User: What is the target, and where is the site?

Model: It is a HigA family addiction module antitoxin from Comamonadaceae, possibly just one domain. The site spans its N-terminal loop, the helix carrying Val13, Glu16 and Tyr17, and the region from Leu60 to Leu70. All structures and binding outcomes here are computed, not measured.

User: The target sequence is MTALHTPPHPGEVLREYLPVDMSVTEVALRIGVSRQAFSKLLNGKAGVSAEMACRLASALQTRAEFWLSLQQAFDLWQVRQSGLPKVQRLAGLAKQ

The starting nanobody, numbered sequentially like the target, is EVQLVESGGGLVQAGGSLRLSCVASGIGSSVDDMAWYRQPPGNERDWVATISGGLTAYADSVKGRFTVSRDNAKNTLYLQMNSLEPEDTATYYCWDVIKNIWGQGTLVTVSS

This is the structural model for those sequences.
């Protein structure tokens, strides 16, 4: 049983991890990204890239893999919710 | 191989409390980057709480009532559930976020 139905966007977790009295602008400055890019992440309008994951890991003393795993879970759930188009199996992949 | 086993579920009256445990075992196992999910009867699995790097996050529906914690010496993740409501009735699962490993779940039933 490995499927997630309603994983949080990584931005939802991230908002909970930030200091309550530090502005989005100040956090963005400290981690070295534009305020716009950081705000999009916090609001679920952009995903966590590998570079962002490393910046967050350094800033929050987490592992970069944690953020990427959250993003992976969200992305897979999102695709499964929308349904995949029919995909034909590639010939020849099941060679003995 | 890494395994996760939840325990501590049961029947409790509304307003009551329970503490769930999730024990990680196997070579390379840890409880460093973990989450709790729950699956209400007839519904899909919903996020409850996450813990990593000493930081925690909670779904809005459980904030102030649930607390996630861990004991690294026992390789155990905990979920303290207070002020339980019938809507908290679900099978609760722990999830190793990085390794993508789930426990088998423990049932919590909250009666009115």
């Amino acid at each position: 049983m490995t499927a997630l139905h309603t994983p949080p966007h990584p931005g939802e977790v991230l908002r909970e991890y930030l200091p309550v009295d530090m502005s989005v602008t100040e956090v963005a400055l400290r981690i070295g990204v534009s305020r716009q890019a950081f705000s999009k992440l916090l609001n679920g309008k952009a995903g966590v890239s590998a570079e962002m994951a490393c910046r967050l890991a350094s800033a929050l003393q987490t592992r970069a893999e944690f953020w990427l795993s959250l993003q992976q879970a969200f992305d897979l759930w999102q695709v499964r919710q929308s349904g995949l188009p029919k995909v034909q199996r590639l010939a020849g992949l099941a060679k003995q | 191989e890494v395994q996760l086993v939840e325990s501590g579920g049961g029947l409790v009256q509304a307003g009551g409390s329970l503490r769930l445990s999730c024990v990680a075992s196997g070579i390379g196992s840890s409880v460093d980057d973990m989450a709790w999910y729950r699956q209400p009867p007839g519904n899909e699995r919903d996020w409850v709480a996450t813990i990593s790097g000493g930081l925690t996050a909670y779904a809005d529906s459980v904030k102030g009532r649930f607390t996630v914690s861990r004991d690294n010496a026992k390789n155990t993740l905990y979920l303290q559930m207070n002020s339980l409501e019938p809507e908290d009735t679900a099978t609760y699962y722990c999830w190793d976020v990085i390794k993508n490993i789930w426990g088998q779940g423990t049932l919590v039933t909250v009666s009115s």

In the first round, binder Asp33 in CDR1 rests on target Phe66. Is the binder improved by D33Y?

Model: It appears not; predicted binding worsens. Tyrosine keeps Phe66, packs on target Arg63 and hydrogen-bonds to its backbone. Losing a negative charge near that arginine may outweigh these gains.

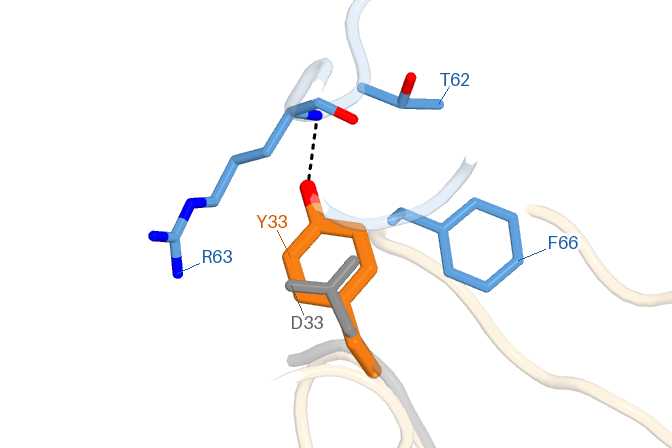
D33Y near target Arg63 and Phe66, with the old side chain gray, the new one orange and target residues blue. These views use one predicted model apiece and draw its polar contacts as dashes; some don't hold up in repeat predictions, and the text doesn't count them.

User: Binder Ser52 in CDR2 hydrogen-bonds to target Tyr17 through backbone and side chain, and touches Phe66. Could S52F boost affinity?

Model: No, predicted affinity falls sharply. The ring meets target Thr62 and Phe66, but the binder shifts, losing hydrogen bonds to Tyr17 and Thr6. Phenylalanine is probably too bulky here.

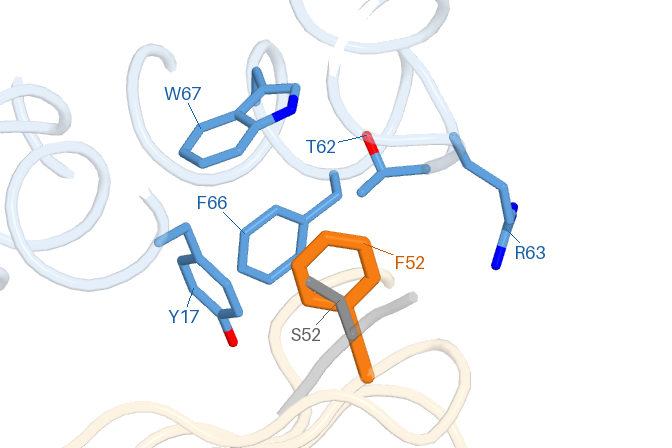
S52F with target Tyr17, Thr62 and Phe66.

User: Binder Gly53 in CDR2 grazes target Leu60, Gln61 and Thr62. Briefly: G53S and binding?

Model: It impairs predicted binding. Serine only brushes target residues 61 to 63. The turn may need glycine's backbone freedom.

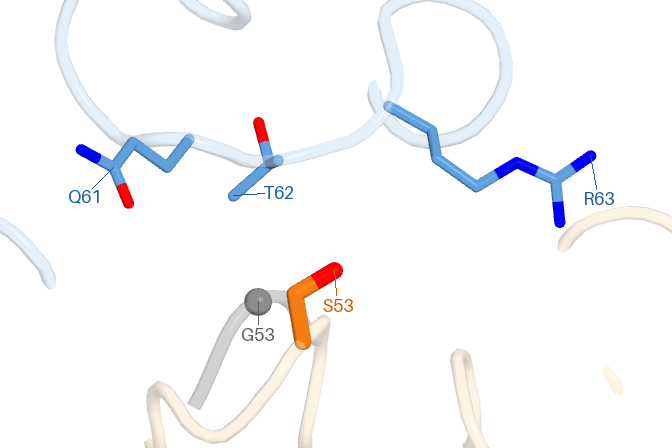
G53S with target Gln61, Thr62 and Arg63.

User: Claim: G53P, at that same lightly touching glycine, binds about as well as the current lead. True or false?

Model: False; it is predicted to bind far worse. Proline makes no lasting contact, binder Ser52 loses its backbone bond to target Tyr17, and binder Leu55 leaves target Leu60. The rigid ring probably distorts CDR2.

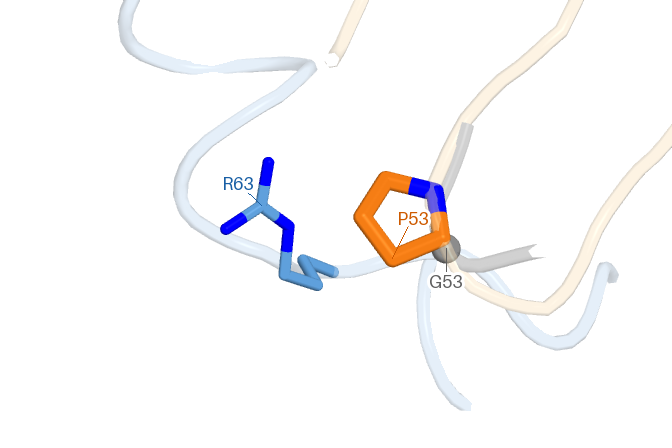
G53P near target Arg63, with the old binder laid onto the new pose.

User: Binder Trp95 in CDR3 lies against target Ala73. Is the binder improved by W95T?

Model: It appears so in the predictions, and W95T becomes the current lead. Threonine makes no lasting target contact, so contacts don't explain the gain. Removing bulk may let the binder settle better.

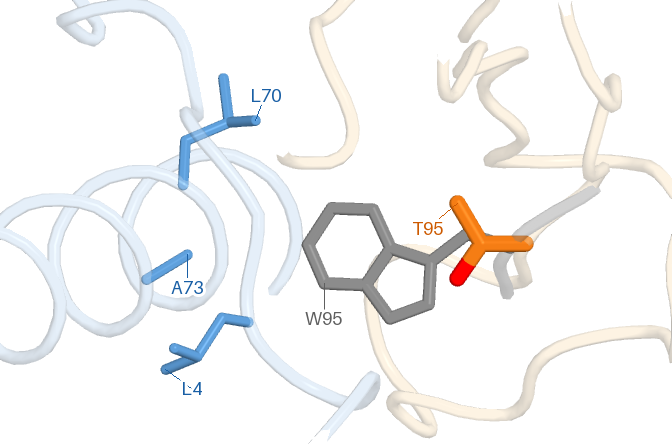
W95T with target Leu4, Leu70 and Ala73.

User: Binder Tyr58 in CDR2 skims target Glu16. Could Y58D boost affinity?

Model: No, predicted binding stays about level, so the lead stands. A backbone hydrogen bond to Glu16 forms, perhaps offset by repulsion between the two acids.

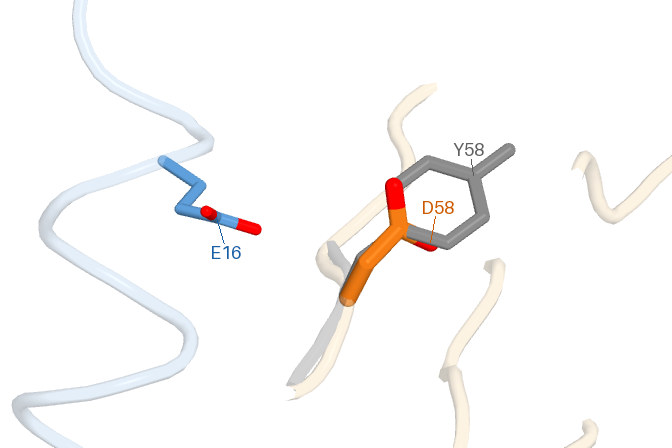
Y58D with target Glu16.

User: Binder Asp33, Thr50 and Ser52 all touch target Phe66, and Ser52 bonds to Tyr17. Briefly: D33V/T50M/S52M and binding?

Model: Predicted binding is severely impaired, and no reliable arrangement emerges. Two methionines may overcrowd the surface, but no substitution can be singled out.

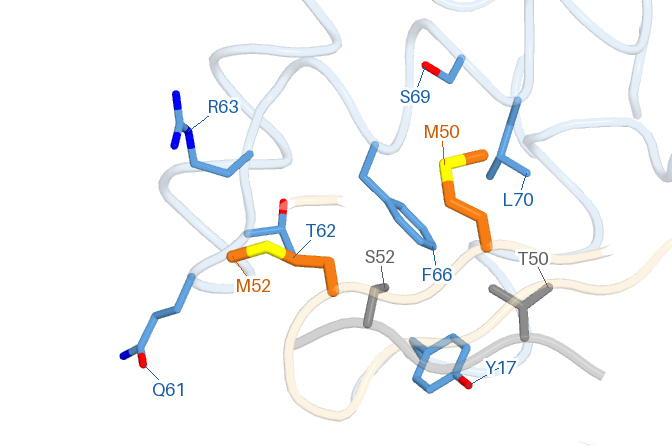
S52M and T50M with target Tyr17, Thr62 and Phe66.

User: In the W95T lead, Gly53 grazes target Gln61 and Thr62. Claim: adding G53P leaves binding about equal.

Model: False; predicted binding is again far worse. Proline gains a backbone bond to target Tyr17, but binder Ser52 and Leu55 lose theirs, again suggesting a distorted turn.

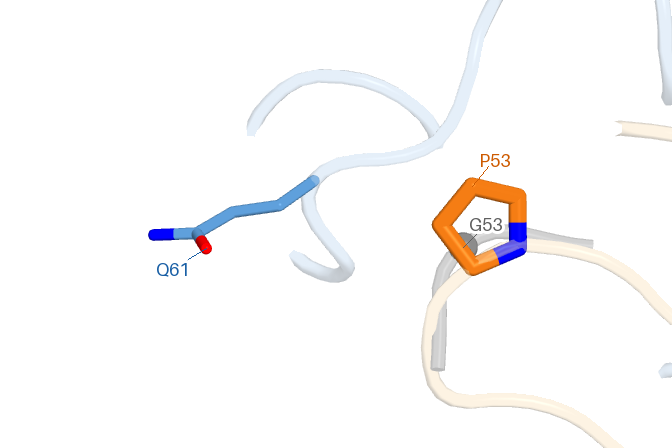
G53P with target Gln61.

User: Binder Ser52 and Leu55 bond to target Tyr17, with Leu55 also touching Leu60. In CDR3, Ile98 lies on target Arg63, Glu65 and Phe66. Is the binder improved by S52L/L55A/I98D?

Model: It appears not; predicted binding collapses, with no dependable placement. Crowding at 52, lost packing at 55 and an acid beside Glu65 could each contribute.

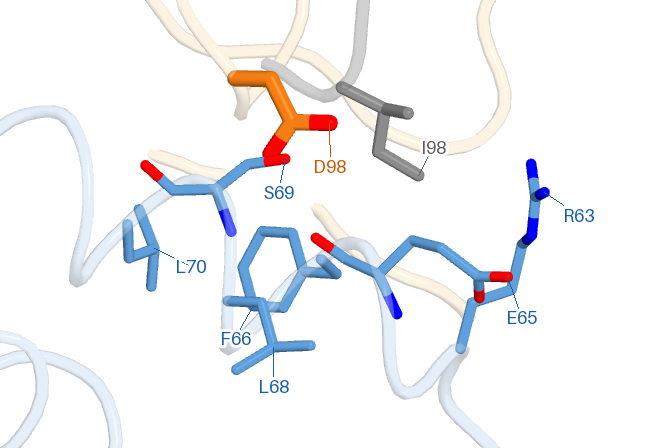
I98D with target Arg63, Glu65 and Phe66, the variant laid onto the earlier design's pose.

User: In CDR2, binder Ile51 skims target Tyr17, Tyr58 skims Glu16, and Thr56 skims both. Could I51R/T56L/Y58M boost affinity?

Model: Yes, predicted binding improves, and all three join W95T in the current lead. Arg51 and Leu56 remain peripheral, while Met58 makes a backbone bond to Glu16. Binder Thr50 gains packing on target Val13 and a backbone bond to Tyr17, and Ser52 trades its side-chain bond to Tyr17 for packing. CDR2 may sit more snugly, though the credit cannot be divided.

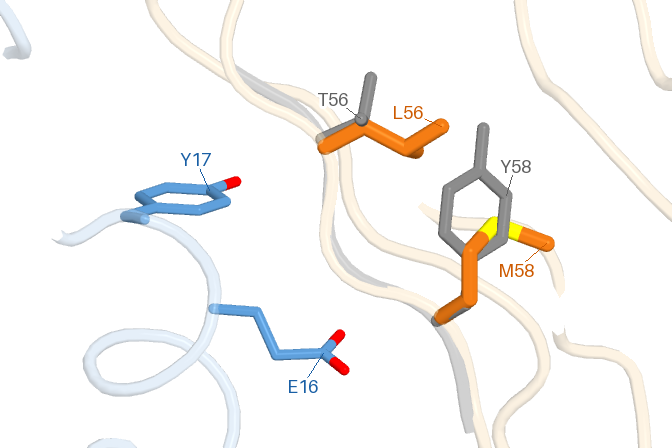
T56L and Y58M with target Glu16 and Tyr17.

User: Binder Ser52 now touches target Tyr17 and Phe66, keeping its backbone bond to Tyr17. Briefly: S52T and binding?

Model: It impairs predicted binding. Threonine touches both rings but loses the bond, and binder Thr50 leaves target Val13. Even one extra methyl seems too much.

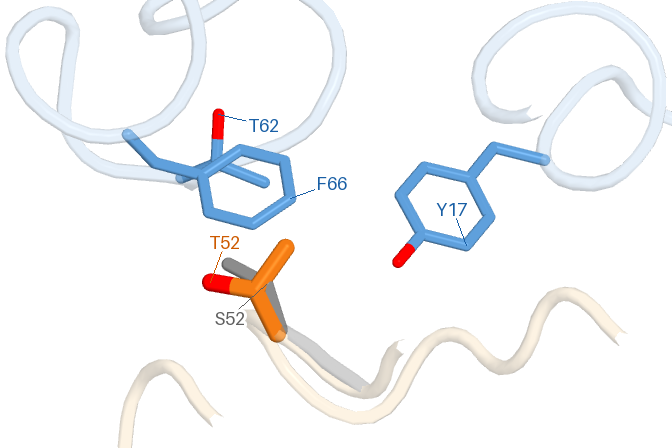
S52T with target Tyr17, Thr62 and Phe66.

User: In this lead, binder Asp33 forms a salt bridge with target Arg63. It touches Phe66, as do binder Ser52 and Ile98. Claim: D33I/S52I/I98Y binds about equally.

Model: False; it is predicted to bind far worse, and its placement is uncertain. Losing the salt bridge and adding bulk around Phe66 are plausible causes.

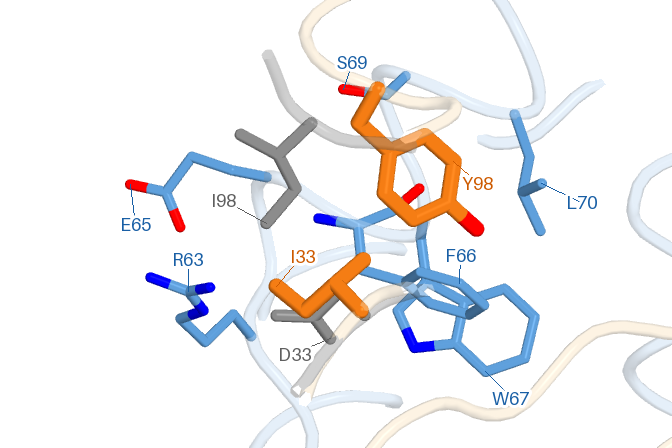
I98Y and D33I with target Arg63, Glu65 and Phe66, the variant laid onto the earlier design's pose.

User: Binder Ala57 nestles against target Val13, Glu16 and Tyr17, while Ser52 bonds to Tyr17 and Leu56 brushes it. Is the binder improved by S52T/L56V/A57Y?

Model: It appears not; predicted binding drops steeply, without a trustworthy complex. S52T is already unfavorable alone, and tyrosine may not fit alanine's space.

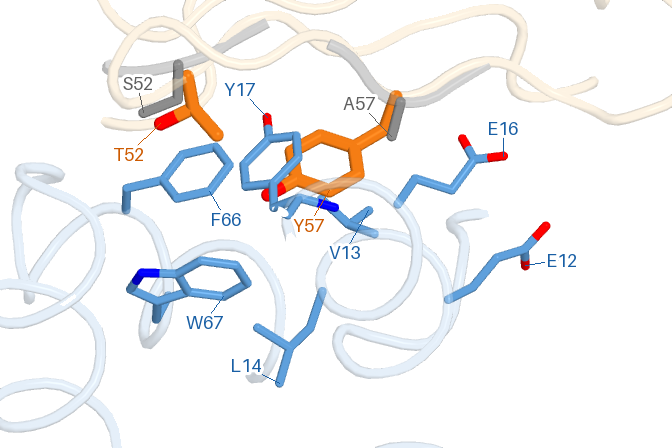
A57Y and S52T with target Val13, Glu16 and Tyr17, the variant laid onto the earlier design's pose.

User: Binder Ile98 contacts target Arg63, Glu65 and Phe66. Could I98V boost affinity?

Model: No, predicted binding stays about level, and the lead keeps isoleucine. Valine reaches the same residues, so the extra carbon seems dispensable.

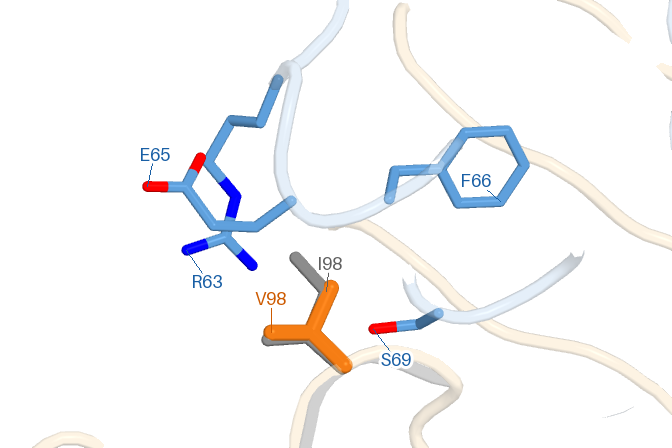
I98V with target Arg63, Glu65 and Phe66.

User: Binder Asp32 has no lasting contact, Asp33 pairs with target Arg63, and Leu55 lies on target Tyr17 and Leu60. Briefly: D32N/D33F/L55Q and binding?

Model: Predicted binding is badly impaired, with no convincing arrangement. Removing the salt bridge and putting a polar group on a hydrophobic patch may both hurt.

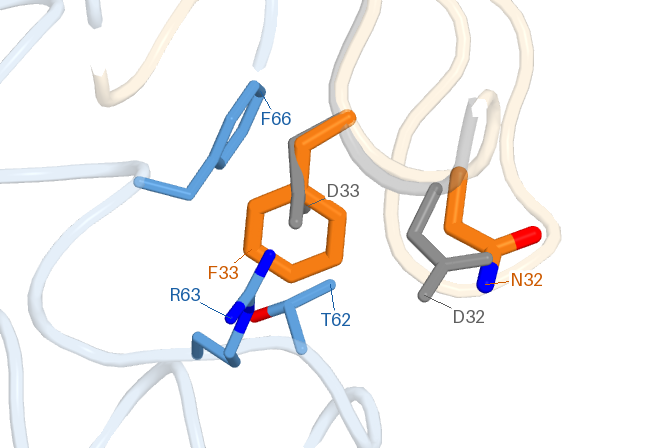
D33F and D32N with target Thr62, Arg63 and Phe66, the variant laid onto the earlier design's pose.

User: Binder Ser52 and Met58 make backbone bonds to target Tyr17 and Glu16 respectively, and Leu56 skims both. Claim: S52A/L56T/M58Y binds about equally.

Model: True in the predictions, so the lead stays. Alanine keeps the Tyr17 bond and Phe66 contact, suggesting serine's hydroxyl is optional. The Glu16 bond and the Arg63 salt bridge go, but so does a close approach between binder Asp60 and target Glu16, which may compensate.

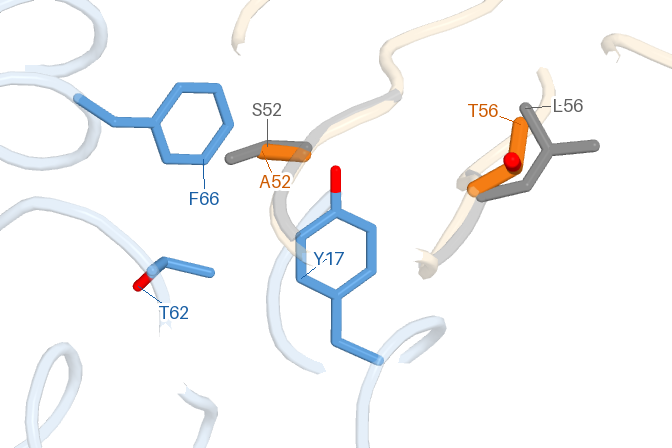
S52A and L56T with target Tyr17, Thr62 and Phe66.

User: Binder Asp32 has no lasting contact, Arg51 grazes target Tyr17, and Asn100 in CDR3 grazes target Thr2. Is the binder improved by D32E/R51K/N100T?

Model: It appears not; predicted binding hardly changes, and the lead stands. Binder Leu55 loses its Tyr17 bond, and Thr100 brushes target Gln72. These conservative swaps probably matter little because all three remain peripheral.

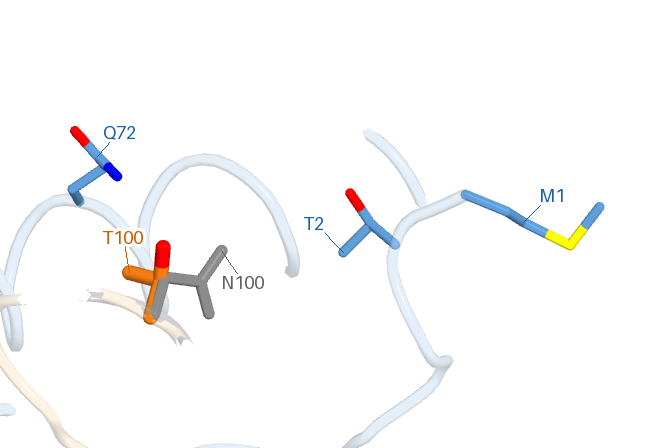
N100T with target Met1, Thr2 and Gln72.

User: Binder Ser30 in CDR1 has no lasting contact, Arg51 grazes target Tyr17, and Ala57 sits against target Val13, Glu16 and Tyr17. Could S30K/R51N/A57V boost affinity?

Model: No, predicted affinity plunges, and no reliable placement emerges. Crowding at 57 would fit the result with A57Y, but neither substitution is tested alone.

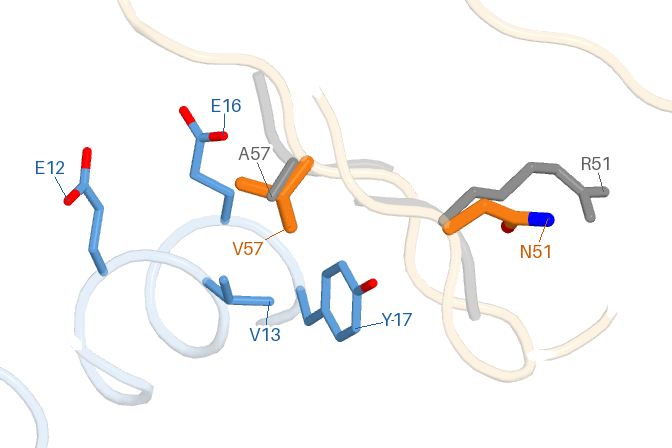
A57V and R51N with target Val13, Glu16 and Tyr17, the variant laid onto the earlier design's pose.

User: Binder Ser52 bonds to target Tyr17, Met58 bonds to Glu16, and Ile98 touches Arg63, Glu65 and Phe66. Briefly: S52G/M58Y/I98V and binding?

Model: There is little predicted effect, so the lead is unchanged. Both backbone bonds survive and valine keeps isoleucine's contacts, though Gly52 no longer packs and binder Thr50 leaves target Val13. Backbone bonding may matter more at 52 than side-chain packing.

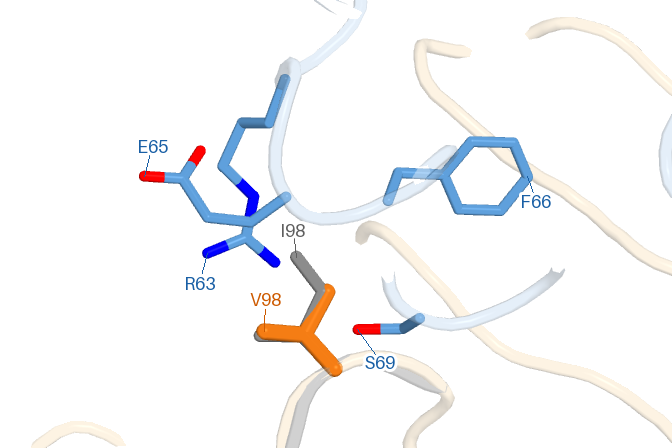
I98V with target Arg63, Glu65 and Phe66.

User: Which design is best overall?

Model: The one carrying I51R/T56L/Y58M/W95T. It has a confidently modelled interface and is predicted to bind far better than the start.

Its sequence is EVQLVESGGGLVQAGGSLRLSCVASGIGSSVDDMAWYRQPPGNERDWVATRSGGLLAMADSVKGRFTVSRDNAKNTLYLQMNSLEPEDTATYYCTDVIKNIWGQGTLVTVSS

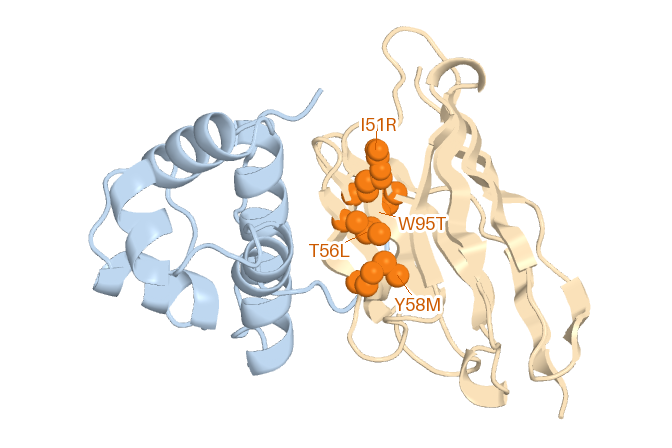
The whole final complex, target pale blue and binder pale orange, with side chains that differ from the start as orange spheres.

User: What does this target want from a binder?

Model: The predictions favor a CDR2 whose backbone hydrogen-bonds to target Tyr17 and Glu16. That goes with serine or smaller at binder position 52, glycine at 53, and probably leucine at 55 and alanine at 57, though those two change only in combinations.

Around target Phe66, they favor binder Thr50, Val97 and isoleucine or valine at 98, with Asp33 near target Arg63. Threonine is preferred to tryptophan at binder position 95.

The binder's framework contributes too, though no round tests these contacts. Trp47 covers target Pro8, Glu12 and Val13, Tyr37 and Arg45 hold the target's N-terminal loop, and Lys63 pairs with target Glu16.

The predictions disfavor anything larger than serine at 52, serine or proline at 53, tyrosine at 33, and probably bulk at 57. Close fit appears to count for more here than larger side chains.